Mutations at the interface between a nanobody and MftB

The starting design was a 126-residue nanobody (VHH) modelled against the mycofactocin system protein MftB of an unclassified Sanguibacter, engaging it mainly through CDR2 and CDR3. Nothing was measured experimentally, and all structures and changes in binding were computed.

Target sequence: MSYVLNPSLEIVEAEGGGIALDKKSGAYLQLNPLGFTVLQAMIDGRSLAEIHDDLVQEFPEQAGRIGADLDALEQDLLARSVVKKARR

Starting nanobody sequence: QVQLQESGGGLVAAGGSLRLSCAASGNTSSIIATGWYRQAPGKERELVASIIAGVLTNYADSVKGRFTISRDNAKNTVYLAMASLKPEDTAVYYCAADVRYSGGRFGIGDGEYDYWGQGTQVTVSS

The two are predicted to dock like this:
């Protein structure tokens, strides 16, 4: 499963996280540093399973929560139309 | 924990120019976005321009090409340069700021302007 960024959004990495801006409305979202890293990996074509494994390796003491937290982030990004699921 | 002070308003003839300033104080390092709003009598407050993460700018269609937003990080000040002013630009102009979101492991949240200045009047005479 892969994802594409909603084409109406412009994203930028910022100190302390990232920003997704809808240039037509001026509305924007803030993402914290780890959330922005995950978004970038998703739109770069990484699967959630690959991202999960990388995060567990980086943060082994938090491994039990990473899967649920990633699923929640994916659902939030889809619900807000930040990303769309892409064809293989 | 953030205070905003607008300045630079006044009376100007149509076709003229003004530059508004929004000086920030307090916990200014937390500011991620600054916006300029305006409200004319009997109308709703509307976003005019914003600068987000110091680099992303956005403008209402009614001011594109005439207004420019910019930031001087050393002075903690955001400017709105207004050119080719029209009587329709007459309003109280407000500066507003949003601060960094810090929730959860993968926190995501809507940008919201929680801090507001008291406003500066701009009047464009015909």
């Amino acid at each position: 499963m892969s994802y594409v960024l909603n084409p109406s959004l412009e994203i930028v990495e910022a100190e302390g996280g990232g920003i997704a801006l809808d240039k037509k409305s001026g509305a924007y979202l803030q993402l914290n540093p780890l959330g922005f890293t995950v978004l970038q990996a998703m739109i770069d074509g990484r699967s959630l399973a690959e991202i999960h494994d990388d995060l567990v390796q980086e943060f082994p003491e938090q491994a039990g929560r990473i899967g649920a937290d990633l699923d929640a982030l994916e659902q939030d990004l889809l619900a807000r139309s930040v990303v769309k699921k892409a064809r293989r | 924990q953030v205070q905003l002070q607008e300045s630079g308003g006044g009376l100007v003839a149509a076709g003229g120019s003004l530059r508004l300033s929004c000086a920030a104080s307090g916990n200014t390092s937390s500011i991620i976005a600054t916006g300029w709003y305006r409200q004319a009598p009997g109308k709703e407050r509307e976003l005019v321009a914003s600068i987000i993460a110091g680099v992303l700018t956005n403008y209402a269609d009614s001011v594109k090409g005439r207004f420019t937003i910019s930031r001087d990080n050393a002075k903690n000040t955001v400017y709105l340069a207004m050119a080719s002013l029209k009587p329709e630009d007459t309003a109280v102009y407000y500066c507003a700021a949003d601060v960094r979101y810090s929730g959860g492991r993968f926190g995501i949240g809507d940008g919201e302007y929680d801090y507001w200045g008291q406003g500066t009047q701009v009047t464009v005479s015909s």

Numbering is sequential along each chain rather than by an antibody scheme. CDR2 rested on the target's strands around Val12, Ile19, Leu21 and Tyr28. CDR3 hydrogen-bonded along the target's Tyr28, Gln30 and Asn32 and reached into its helices. Each variant was made from the best design so far, the incumbent, and compared with it.

In N58D+G111I, the binder's Asn58 had only grazed the target around Lys23, while Gly111 had formed a backbone hydrogen bond with the target's Tyr28. The variant was predicted to bind far more loosely than the incumbent. No reliable pose emerged. A branched side chain may have crowded the backbone pairing, although the new charge at 58 could also have contributed.

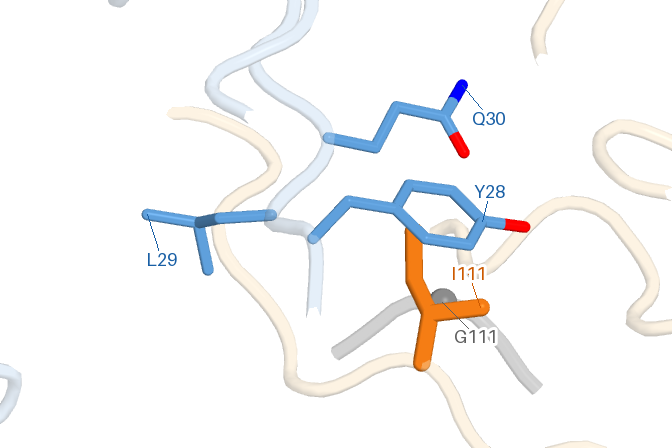
G111I beside the target's Tyr28, Leu29 and Gln30, with the old side chain gray, the new one orange and target residues blue. The close-ups each come from a single predicted structure, whose polar contacts are dashed; the description keeps to bonds found in a majority of the models.

I52L+R100Y replaced Ile52, which lay against the target's Ile19 and Tyr28, and Arg100, which hydrogen-bonded to the backbone of its Glu15. With these mutations, predicted binding became much weaker. Both new residues kept the old contacts and added others, but the binder's Val55 lost the target's Val12, and Leu56 lost its Ile19. The altered shape may have unseated CDR2.

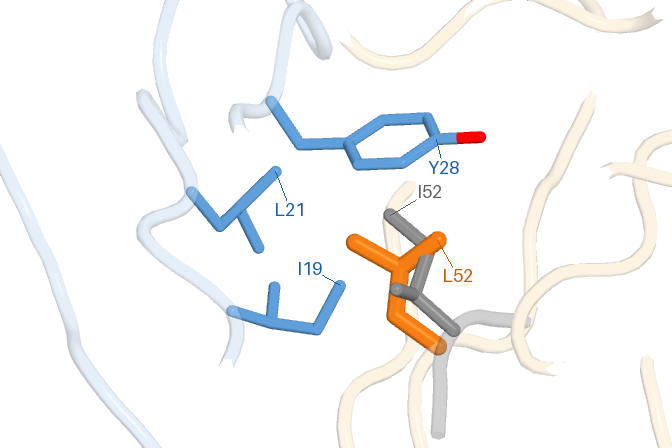
I52L with the target's Ile19, Leu21 and Tyr28.

D98E+G107R changed Asp98, hydrogen-bonded to the target's Tyr28 and Gln30, and Gly107, whose backbone bonded to its Asn32. The pair greatly weakened the modelled interaction. The complex could not be placed with confidence. Both mutations added bulk where hydrogen bonds probably depended on close spacing.

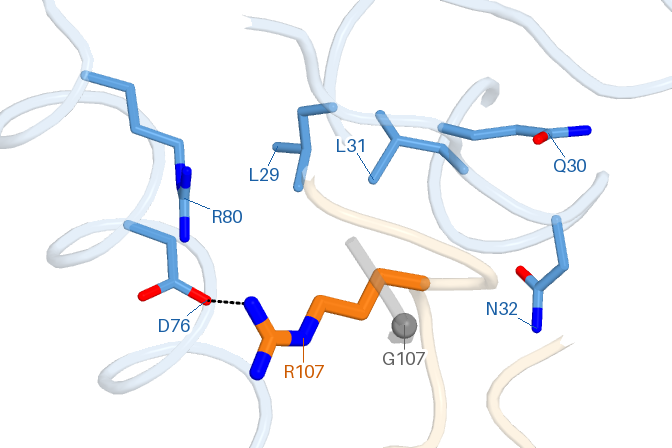
G107R with the target's Leu29 to Asn32, Asp76 and Arg80.

V55A+F106I shortened Val55, which touched the target's Val12, and Phe106, which sat among its Leu34, Gly35, Val38, Leu55, Asp69, Leu70 and Leu73. The net result was much poorer predicted binding. Ala55 made no lasting contact, and Ile106 reached only the target's Leu34, Asp69 and Leu73. Isoleucine was probably too short for this hydrophobic pocket, though the loss in CDR2 may have mattered too.

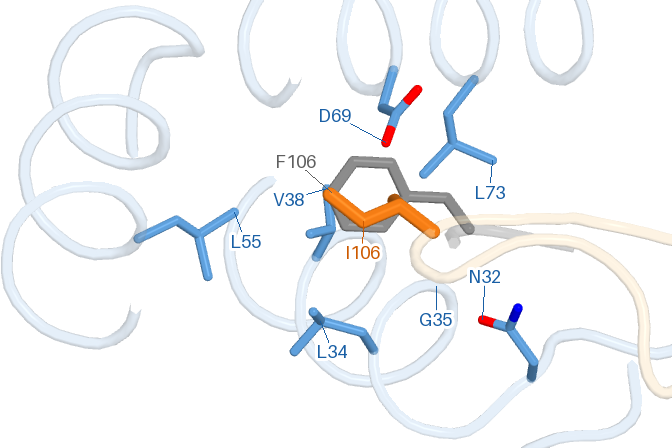
F106I with target residues including Leu34, Val38, Leu55 and Leu73.

R100L+E112I removed Arg100, with its hydrogen bond to the target's Glu15 backbone, and Glu112, which merely brushed the target's Tyr28. This variant was expected to bind far less tightly. Its pose was uncertain, so contacts could not explain the loss.

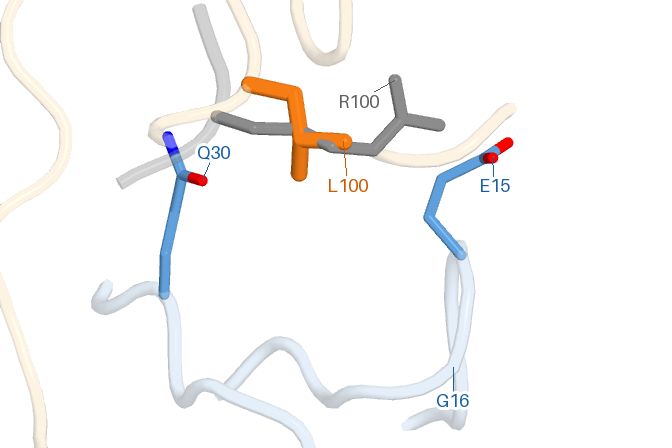
R100L with the target's Glu15, Gly16 and Gln30.

N58Y enlarged the CDR2 residue that had skimmed the target's Asp22, Lys23, Ser25 and Gly26. Predicted binding became neither appreciably tighter nor weaker. Tyr58 settled against the target's Lys23, Ser25 and Gly26, so the ring appeared to fit without benefit, and the starting design remained the incumbent.

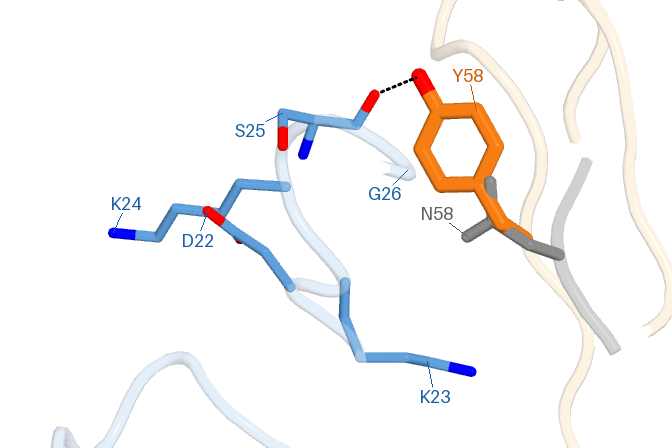
N58Y beside the target's Asp22 to Gly26.

In I32N+R105K, Ile32 had rested on the target's Gln30. Arg105 had hydrogen-bonded to the target's Asn32 and Gln62 and formed a salt bridge with Asp69, close to the like-charged Arg65. The mutations sharply weakened the predicted interaction. No dependable pose was found. Keeping the positive charge at 105 was not enough, perhaps because lysine lacks arginine's flat end, or because position 32 had turned polar.

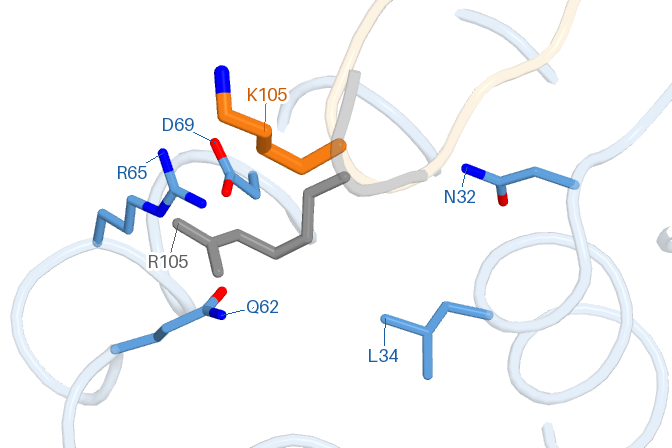
R105K with the target's Asn32, Leu34, Gln62, Arg65 and Asp69.

V99N+F106Q placed amides at Val99, whose backbone bonded to the target's Gln30, and at the pocket-filling Phe106. The computed outcome was far poorer binding. The variant had no well-defined pose. Burying a polar group among leucines would be costly, which made F106Q the likelier, though unproven, cause.

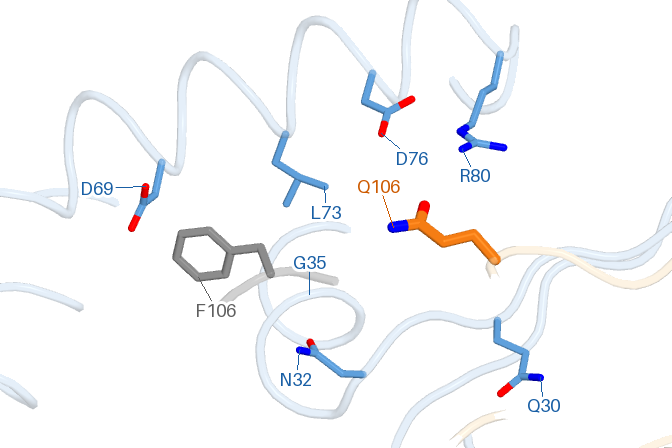
F106Q, laid onto the earlier design's pose, with target residues including Gly35, Asp69 and Leu73.

G103R+G109V added side chains to CDR3 glycines whose backbones bonded to the target's Asn32 and Gln30, respectively. The resulting design was predicted to bind more tightly and became the incumbent. Both hydrogen bonds persisted, and the binder's Ile108 gained contact with the target's Leu29. Since the new side chains made no evident contacts, either or both may have helped by stiffening the loop.

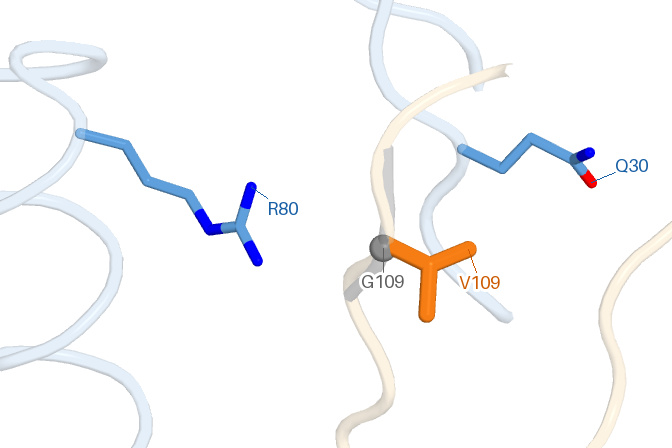
G109V with the target's Gln30 and Arg80.

R105M replaced the arginine that bonded to the target's Gln62 and Asp69 with a flexible, uncharged side chain. Once it was introduced, modelled binding became far weaker. No credible pose remained. Methionine presumably gave up the polar interactions without packing well enough to compensate.

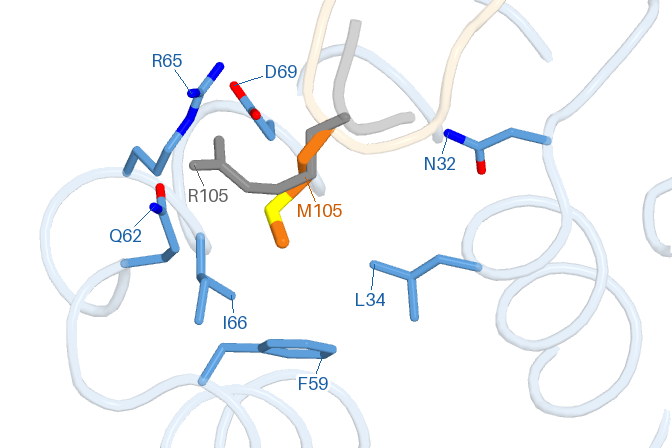
R105M with target residues including Leu34, Phe59, Gln62, Arg65 and Asp69.

R105F+I108L changed the same arginine together with Ile108, which lay on the target's Leu29, Leu31, Asp76 and Arg80. The pair strengthened the predicted interaction and was carried forward. Phe105 kept the backbone bond to the target's Asn32 and packed against its Leu34, Phe59, Gln62, Arg65, Ile66 and Asp69. Leu108 left the target's Leu29 and Asp76 for Leu73 and Leu77. Broader hydrophobic burial probably outweighed the lost salt bridge, and the unfavorable pairing with the target's Arg65 was gone, but neither mutation could be credited alone.

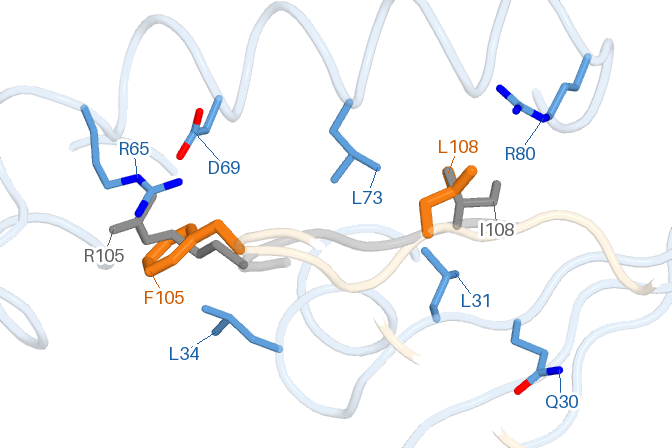
R105F+I108L with target residues including Leu31, Leu34, Arg65, Asp69 and Leu73.

N58Y was then made in this incumbent, where Asn58 lay against the target's Leu21 and Lys23. The result was improved predicted binding, and the mutation was retained. Tyr58 extended the contact to the target's Ser25 and Gly26, and the binder's Thr57 gained a backbone hydrogen bond to its Lys23. Because the same mutation had been neutral earlier, the remodelled CDR3 may have seated CDR2 where the ring could be useful.

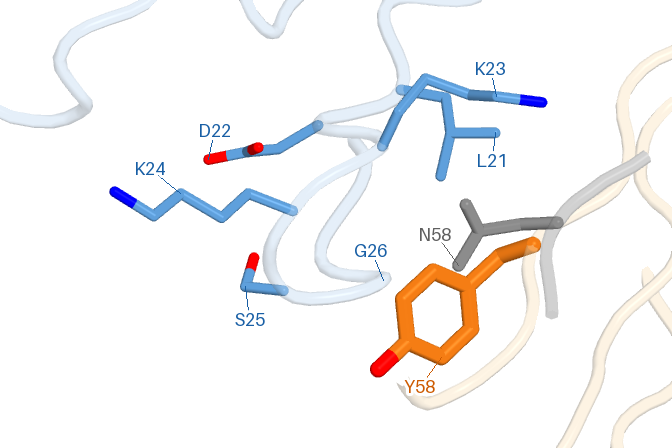
N58Y beside the target's Leu21 to Gly26.

F105L+L108M altered Phe105, spread across the target's Leu34, Phe59 and neighboring helical residues, and Leu108, on its Leu31, Leu73 and Leu77. This variant was modelled as a much looser binder. Met108 touched more of the target, but Leu105 packed only on its Leu34 and Asp69. Leucine apparently could not span the surface that the ring had covered.

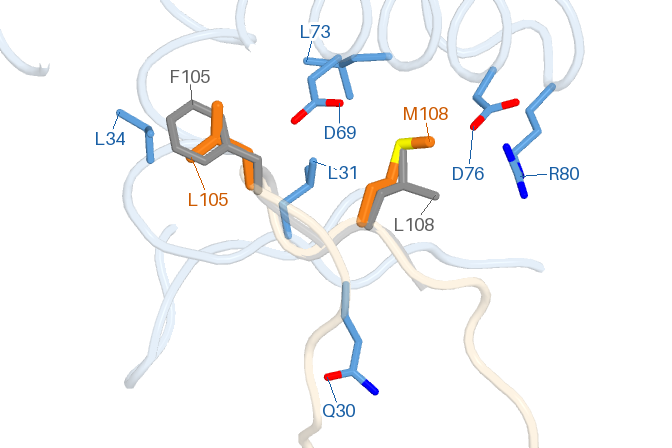
F105L+L108M with target residues including Leu31, Leu34, Asp69 and Leu73.

Y58F+Y101R removed the hydroxyl of Tyr58, which covered the target's Leu21, Lys23, Ser25 and Gly26, and replaced Tyr101, whose backbone bonded to its Gln30. Predicted binding stayed about the same, and the incumbent was kept. Phe58 held its contacts except the target's Leu21, and Arg101 preserved the backbone bond. Neither the hydroxyl at 58 nor the ring at 101 seemed essential.

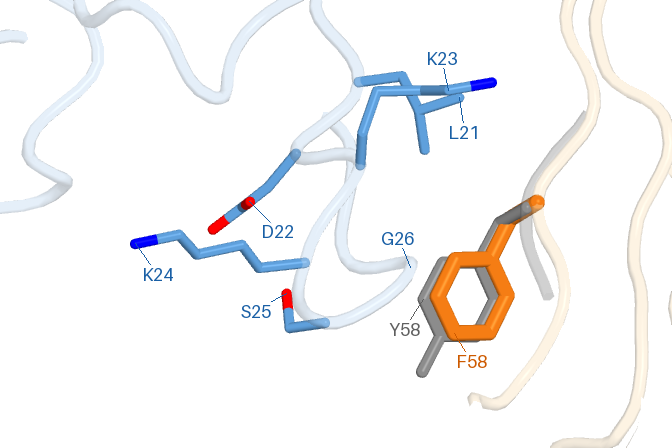
Y58F beside the target's Leu21 to Gly26.

Y58Q+Y101D exchanged the same tyrosines, on the target's Lys23 loop and Gln30, for smaller polar residues. It markedly weakened the computed interaction. Asp101 kept the backbone bond, but Gln58 touched only the target's Leu21, and the binder's Thr57 lost its bond to that loop. This suggested that the ring at 58 mattered, although the new negative charge might share responsibility.

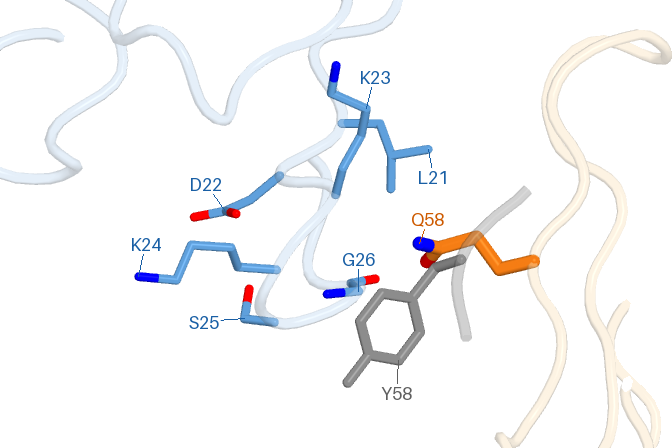
Y58Q beside the target's Leu21 to Gly26.

I32V+A33L changed CDR1, where Ile32 scarcely met the target's Ile19 and Gln30, and Ala33 sat against its Tyr28. On balance, predicted binding was far poorer. Val32 packed on the target's Ile19 and Leu33 on its Tyr28, but the binder's Ile52, Val55 and Leu56 each lost contact with part of the strands. The larger residue at 33 may have wedged CDR2 away.

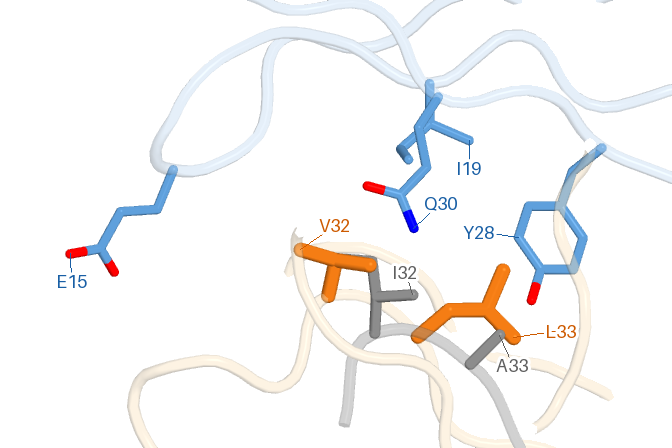
I32V+A33L with the target's Glu15, Ile19, Tyr28 and Gln30.

F105M+L108I replaced Phe105 and Leu108, both packed against the target's helices, restoring the original residue at 108. The variant was predicted to be a far looser binder. Ile108 added the target's Leu29 and Arg80, whereas Met105 missed its Arg65 and Asp69, and the binder's Phe106 lost its backbone bond to the target's Asn32. As with R105M, a flexible chain seemed a poor substitute for a flat group at 105.

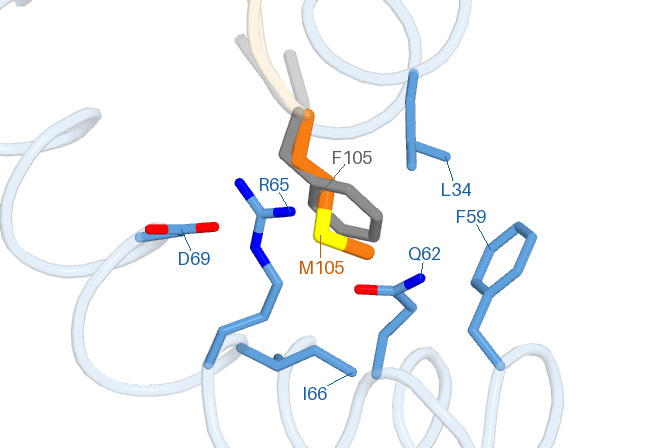
F105M with the target's Leu34, Phe59, Gln62, Arg65, Ile66 and Asp69.

G107D added an acidic side chain to a glycine that now only lightly touched the target's Gln30, Leu31 and Asn32. Expected binding became much weaker. Asp107 bonded to and packed on the target's Asn32, but the binder's Phe106 lost its own bond to that residue, and Phe105 lost the target's Asp69. Glycine probably permitted the turn that positioned both rings.

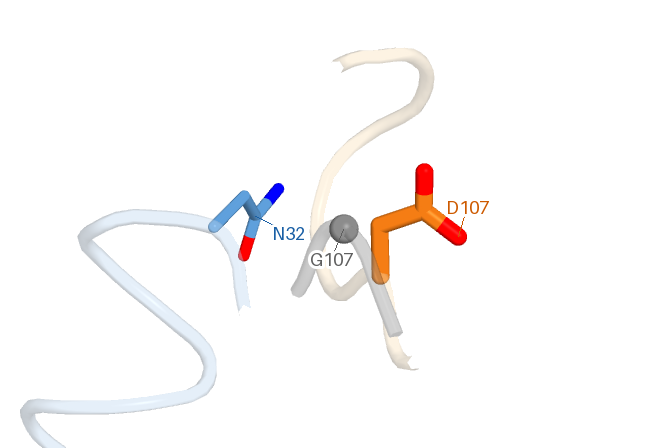
G107D with the target's Asn32.

The best design overall carried N58Y+G103R+R105F+I108L+G109V. It was predicted to bind far better than the starting design, with a confidently modelled interface.

Final nanobody sequence: QVQLQESGGGLVAAGGSLRLSCAASGNTSSIIATGWYRQAPGKERELVASIIAGVLTYYADSVKGRFTISRDNAKNTVYLAMASLKPEDTAVYYCAADVRYSRGFFGLVDGEYDYWGQGTQVTVSS

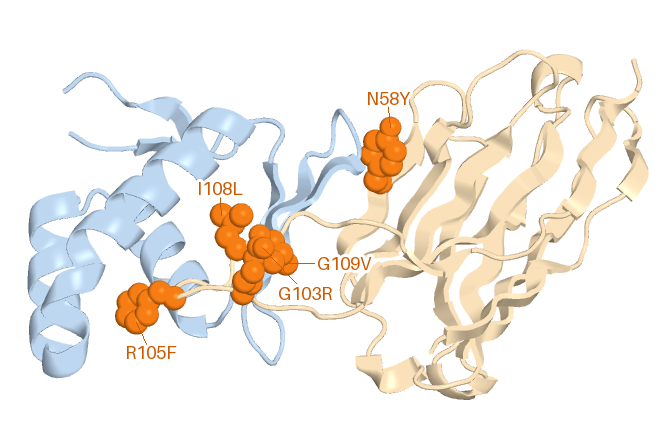
The final complex, with the target pale blue, the binder pale orange and side chains that differ from the start as orange spheres.

The predictions favored a binder that presented hydrophobic side chains to the target's helices: phenylalanine at 106 in the pocket lined by Leu34, Val38, Leu55, Leu70 and Leu73, phenylalanine at 105 toward Phe59 and Ile66, and leucine at 108 against Leu31, Leu73 and Leu77. They also favored preserving CDR3's backbone bonds to the target's Tyr28, Gln30 and Asn32, with the binder's Asp98 bonded to Tyr28 and Gln30 and its Asp110 paired with Arg80. Arg103 and Val109 were favored as a pair. On the target's strands, the preferred arrangement retained the binder's Ala33, Ile52, Val55 and Leu56, with an aromatic ring at 58 once CDR3 had been remodelled.

Predicted binding suffered with aliphatic residues at 105, smaller or polar ones at 106, and a side chain at 107. Added bulk at 33, 98 or 111 and replacement of Arg100 also accompanied losses, though only in paired mutations. New contacts were no guarantee of improvement when established ones were displaced.